Side-chain preferences of a minibinder against an Aeromonas DeoR/GlpR regulator

The target is a DeoR/GlpR family DNA-binding transcription regulator from Aeromonas, possibly a single domain of it: MALINPGDIIMLDASSTCWYLAEALPDISMTVITNSFRNVLSLAVKKNIKTIAIGGEYSEKYAAFVGTIASGNISQYRVDTLFFSCAAYSKGSGVWENNEINASTKKVMLASARQKVLLADTRKENRSGIVRICQFNDVDVILTEKDENNIRQLSRYKK

The starting binder has 65 residues: MSPEEEMEEIVSMRRIVLAVIKRSFPPRLEDEPLEEAKARFFRELRKASDHAGFLRDFVELYFRQ

Predicted structure:
Amino acid sequence: MALINPGDIIMLDASSTCWYLAEALPDISMTVITNSFRNVLSLAVKKNIKTIAIGGEYSEKYAAFVGTIASGNISQYRVDTLFFSCAAYSKGSGVWENNEINASTKKVMLASARQKVLLADTRKENRSGIVRICQFNDVDVILTEKDENNIRQLSRYKK
Amino acid sequence: MSPEEEMEEIVSMRRIVLAVIKRSFPPRLEDEPLEEAKARFFRELRKASDHAGFLRDFVELYFRQ
Repeated sequence: MALINPGDIIMLDASSTCWYLAEALPDISMTVITNSFRNVLSLAVKKNIKTIAIGGEYSEKYAAFVGTIASGNISQYRVDTLFFSCAAYSKGSGVWENNEINASTKKVMLASARQKVLLADTRKENRSGIVRICQFNDVDVILTEKDENNIRQLSRYKK
Repeated sequence: MSPEEEMEEIVSMRRIVLAVIKRSFPPRLEDEPLEEAKARFFRELRKASDHAGFLRDFVELYFRQ
């Protein structure tokens, strides 16, 4: 099953993994919403992608727009699929971030999406962070570096 | 973080992205020779990106696996 279909509305967080995804997206009809400065630059040259930049207070550390205004703008969208990363995840304890700024933004992104796709290195598995952004069961699909060799239907998180 | 750990993270991120792209955009046409598939896929990605070096590496990884 495809994670992205022509005409879909997707949201990308400001992680480096999502930036590499933005770079690799083919120039086909879709809408991409993001608060990441780098993601906007990568996507804006793609003629068939409608890029919606979320504004707010700029964070140099994340090269991204954050804060109450950014979260308010994110909350006005309903997207088909969110691609996001995390600092840590565990089936028993949830999906985690290491700072409140990232956590606050991602919670709003998670609330805006019908399908939630976690992109995470397996080294983050079975760890916790400072702020839980969702339960593990809230994630519809997890993709790790071990899944790149599987062209067939990837395993979904059960439950 | 050591340089080795930083490299491993970059490779990991690229592999994760490859998984997303392979699952969503399987561009190989039926009975298309491999080298033609690589060339066509690169041209389609290149229309959208200024990062030709990254795209060449990405295409090679896509079709070697």

The binder's first helix lies across a hydrophobic patch formed by target L21, F83, L119 and L143, bordered on one side by target D121, R123, E145 and E148. Its third helix meets target Y20, E23 and A24. All structures here are computed, and every verdict on binding comes from a prediction of the interface rather than a measurement. Each candidate is built on and compared with the baseline, the best design so far.

The first candidate, V20H, alters a first-helix valine that rests on target L21, F83, L119 and L143. The complex is predicted to bind less tightly than the baseline. No reliable pose emerges, probably because a larger, polar ring is ill suited to this hydrophobic patch.

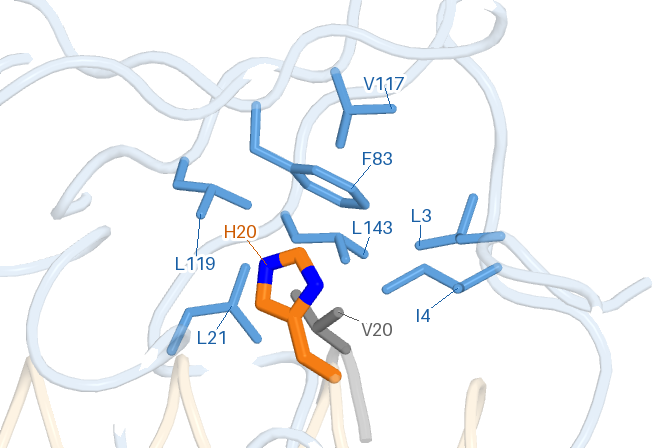
V20H laid onto the baseline pose near target L21, F83, L119 and L143, with the old side chain gray, the new one orange and target residues blue. Only one of the repeated predictions is pictured each time, with dashes for its possible hydrogen bonds; some don't hold up in repeat predictions, and the text doesn't count them.

L18E replaces a first-helix leucine lying against target E148. Its predicted effect on binding is unfavorable. The variant cannot be placed with confidence; it may suffer from losing a hydrophobic side chain, from setting one acid beside another, or both.

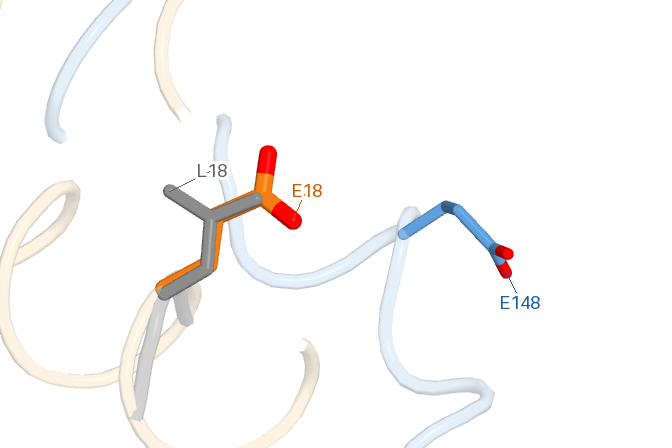
L18E with target E148.

K22H changes a lysine, one helical turn further on, that hydrogen-bonds to the backbone of target E148. Modeling suggests that it loosens binding. The pose is again uncertain, but a short, mostly uncharged histidine plausibly lacks the reach and charge that suit this acidic edge.

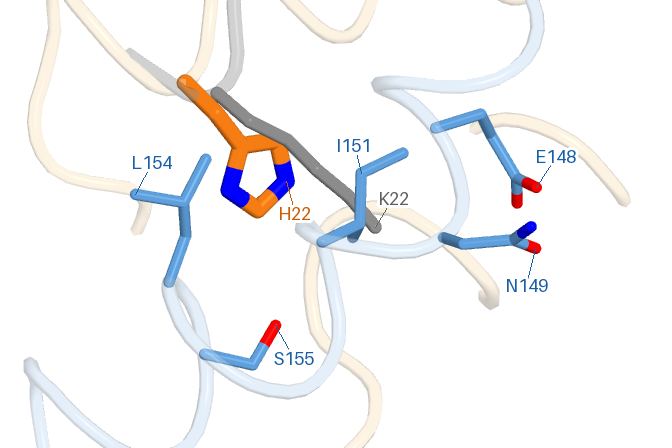
K22H with target E148, N149 and I151.

F54L shrinks a third-helix residue that touches target Y20 and E23. Predicted binding improves, and this candidate becomes the baseline. L54 has no persistent target contact, but binder R14 now meets target Y20, A19 meets L143 and A48 meets E23, while binder R15 stops packing against target E148. Removing the ring may let the helices settle differently.

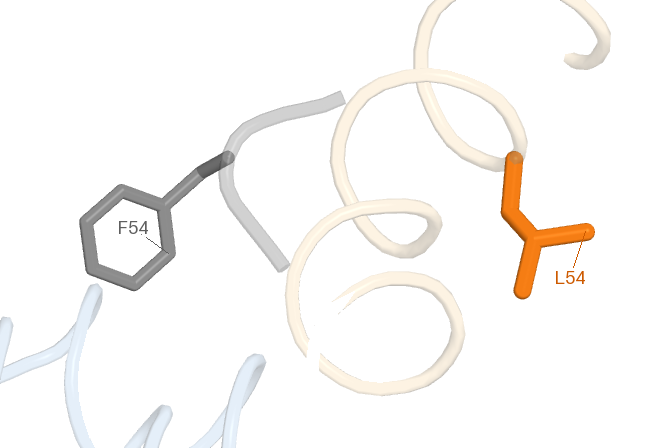
F54L, with the earlier binder laid onto the variant's pose and no target residue close enough to draw.

E30D/L61Y changes a loop residue and a third-helix residue, neither in steady contact with the target. This variant is expected to bind far less tightly than the baseline. It yields no dependable pose. A disturbance of the binder's own fold is possible, though neither substitution can be singled out.

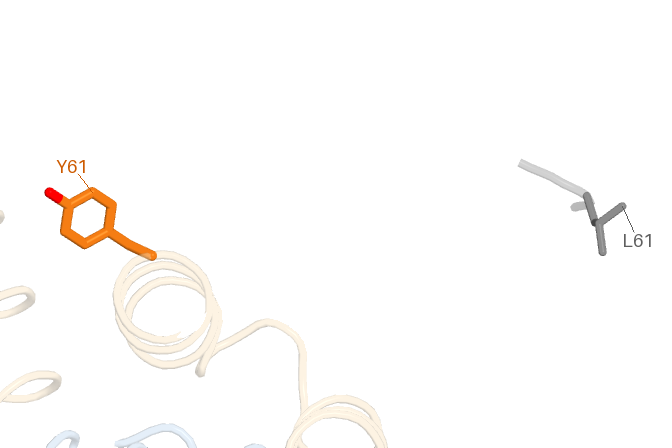
L61Y laid onto the baseline pose, with no target residue close enough to draw.

V11I/D31L likewise alters positions without lasting target contacts, in the first helix and a loop. The prediction is strongly favorable, and the pair enters the baseline. Neither new residue engages the target. Binder K38, however, gains a salt bridge to target E148, binder R15 packs against that glutamate again, and binder L55 reaches target A24, while binder I16 and I21 give up some packing. The benefit appears indirect and cannot be divided between the substitutions.

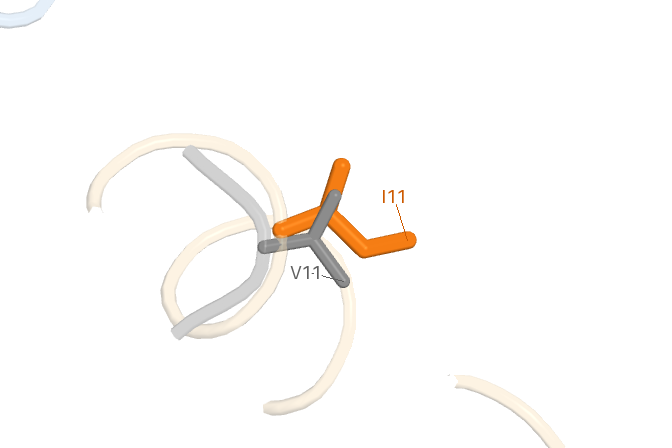
V11I, with no target residue close enough to draw.

S12P/R15K changes two first-helix residues: the serine hydrogen-bonds to target D121 and touches E145, and the arginine lies against target E145 and E148. The modeled complex points to much looser binding. Both replacements still touch the acidic edge, but P12 makes no hydrogen bond and K15 no salt bridge. Proline also tends to distort helices, so either substitution could be responsible.

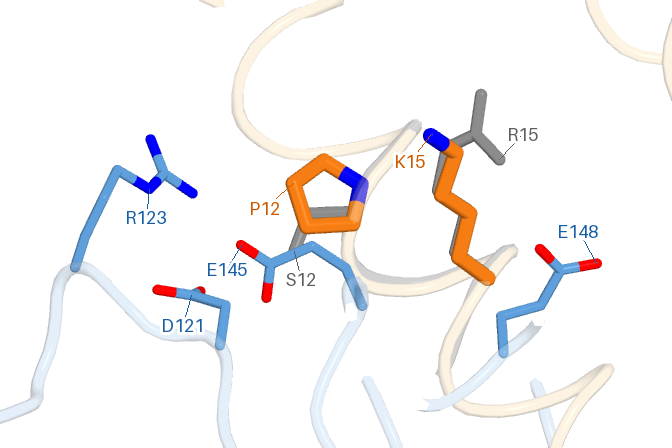
S12P/R15K with target D121, R123, E145 and E148.

E9Q removes the charge from a first-helix glutamate that only grazes target R123. Predicted binding deteriorates sharply. Q9 has no steady target contact. Lost attraction to the arginine may contribute, but so slight a contact does not explain the size of the effect.

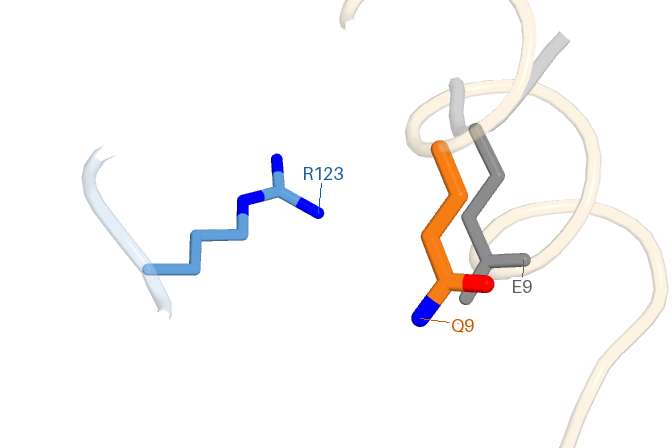
E9Q with target R123.

S12N returns to the serine that bonds to target D121 and touches E145. The variant is computed to bind far less tightly. Asparagine keeps the hydrogen bond and also packs against D121, yet binder V20 loses target L143, and binder K22 and R23 lose hydrogen bonds to target N149 and M1. The bond alone is evidently insufficient; serine's small size may help the whole helix seat.

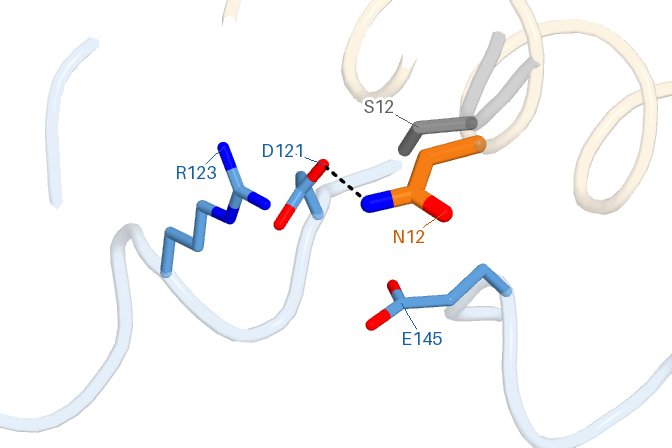
S12N with target D121, R123 and E145.

R14A truncates a first-helix arginine that leans on target Y20. Its computed effect is highly favorable, and it is carried into the baseline. A14 makes no steady target contact, but binder I10 and H51 now pack against target Y20, and binder A52 reaches target W19. The arginine may have obstructed this closer fit, which seems to outweigh lost hydrogen bonds from binder K22 and R23.

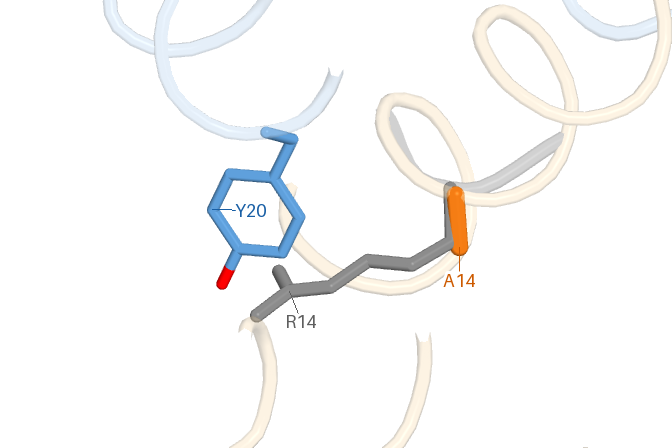
R14A with target Y20.

I16E/Q65E changes a first-helix isoleucine nestled among target T17, L119, A120, T144 and E145, and the terminal glutamine, which touches target P26. Modeling suggests that the pair greatly weakens binding. No credible pose remains. Burying a carboxylate near L119 and E145 is a likely cost, although I16E is not tested alone.

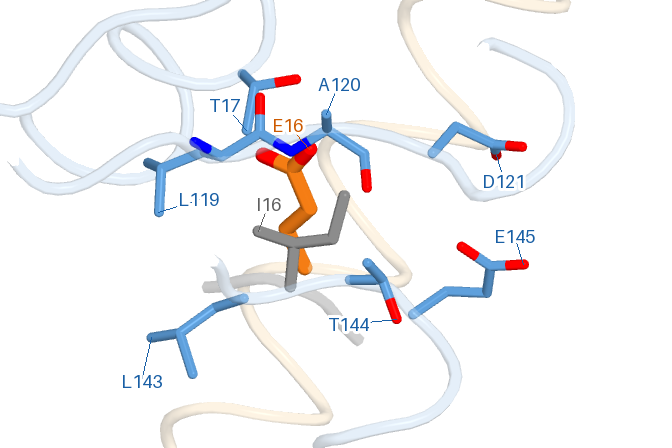
I16E laid onto the baseline pose near target T17, L119, A120, T144 and E145.

K22R revisits the lysine bonded to the backbone of target E148. Predicted binding is essentially unchanged, so the baseline stands. Arginine keeps that bond, adds a salt bridge to E148 and touches target I151, while binder S24 loses its bond to target L3. Unlike histidine, arginine is long and positively charged, which appears sufficient here.

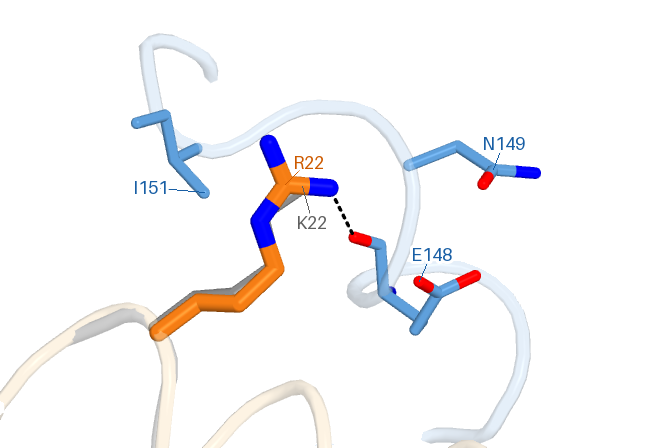
K22R with target E148, N149 and I151.

I16L/R23K changes the isoleucine beside target L119 and A120, along with a first-helix arginine that touches target L3 and hydrogen-bonds to Q153. The variant is predicted to bind about as tightly as the baseline and is not retained. L16 preserves the isoleucine's contacts and adds target L143, while K23 bonds to the backbone of target M1 instead of Q153. Both substitutions conserve side-chain character, which probably explains the tolerance.

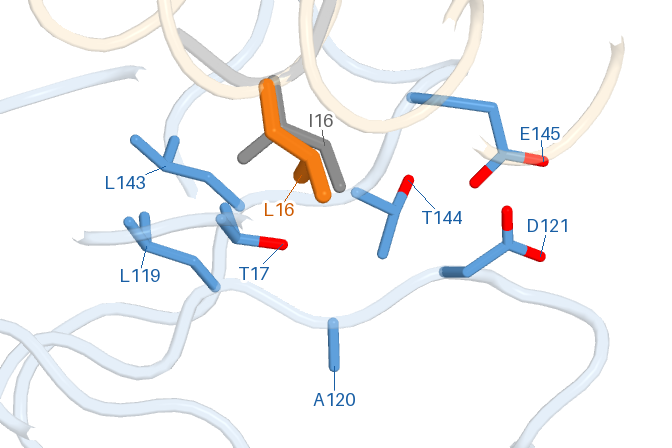
I16L with target T17, L119, A120, L143, T144 and E145.

F25M replaces a loop phenylalanine resting on target I4, P26 and I28. The predicted effect is neutral, and phenylalanine stays. Methionine keeps only the contact with P26, suggesting that the ring's wider reach contributes little.

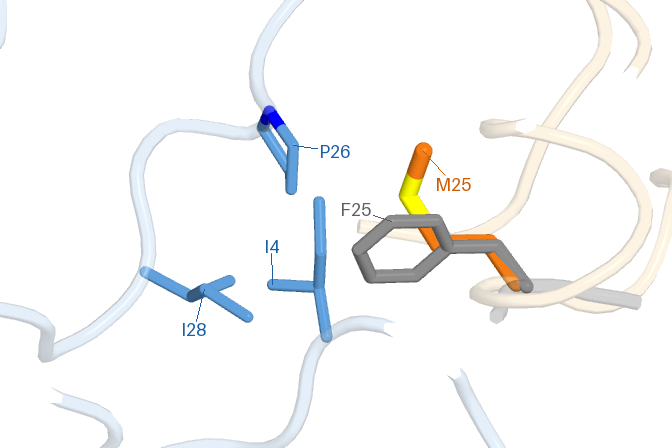
F25M with target I4, P26 and I28.

R23A trims away the arginine that meets target L3 and Q153. The model indicates no appreciable change in binding, and the baseline is kept. Alanine touches target L3 and I151 without bonding to Q153. As the lysine variant also suggested, that hydrogen bond seems dispensable.

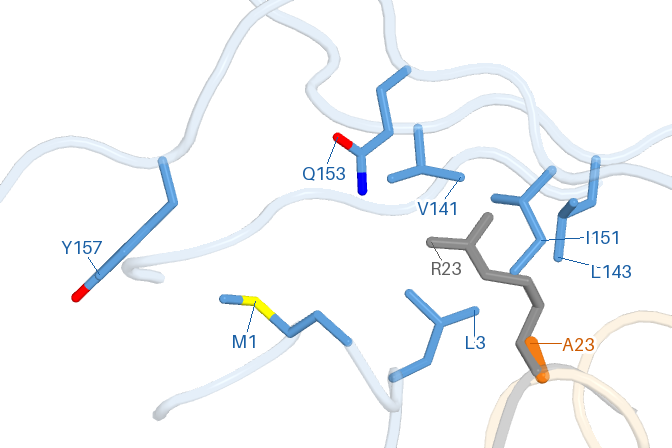
R23A with target L3, I151 and Q153.

L18R puts a positive charge in place of the leucine that now only brushes target E148. Predicted binding deteriorates markedly. R18 forms a salt bridge with E148, but binder K38 loses its own, so the arginine may merely displace an existing partner. Since both charges fare poorly here, leucine may matter chiefly for the binder's own packing.

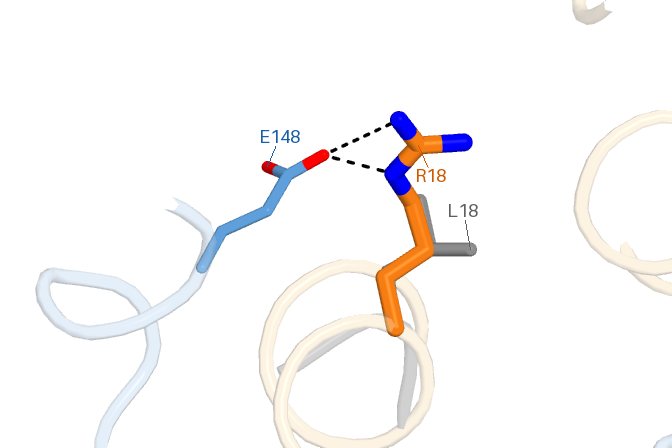
L18R with target E148.

The best design overall is V11I/R14A/D31L/F54L, which has a confidently modeled interface and is predicted to bind far better than the start: MSPEEEMEEIISMARIVLAVIKRSFPPRLELEPLEEAKARFFRELRKASDHAGLLRDFVELYFRQ

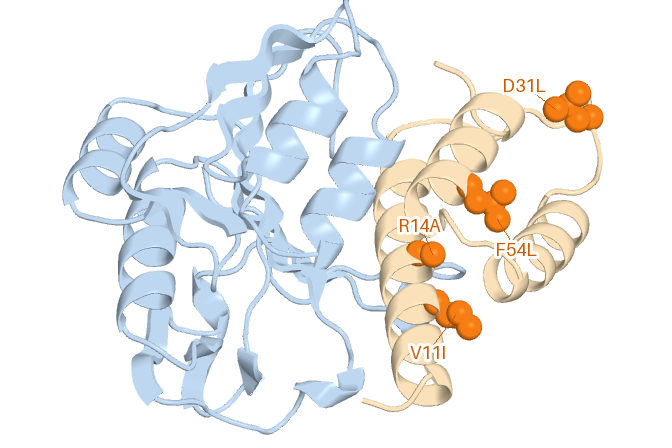
The final complex, with the target pale blue, the binder pale orange and side chains that differ from the start as orange spheres.

The predictions favor a first helix that presents compact hydrophobic side chains to the target's central patch: valine at binder position 20, and isoleucine or apparently leucine at 16. Along the acidic edge, they favor serine at 12 against target D121, and binder R15, K38 and a lysine or arginine at 22 around target E148. Around target W19, Y20 and A24, the favored design packs binder I10, M13, V17, H51, A52 and L55, helped by alanine at 14 and leucine at 54. The I11/L31 pair and binder E9 are worth keeping, though their roles are unclear, whereas positions 23 and 25 tolerate the changes tried.

The same predictions argue against polar or charged groups in the hydrophobic patch, either charge at 18, histidine at 22, asparagine or proline at 12, and bulk crowding target Y20. For this target, an added salt bridge appears to count for less than side chains that let the helices seat well together.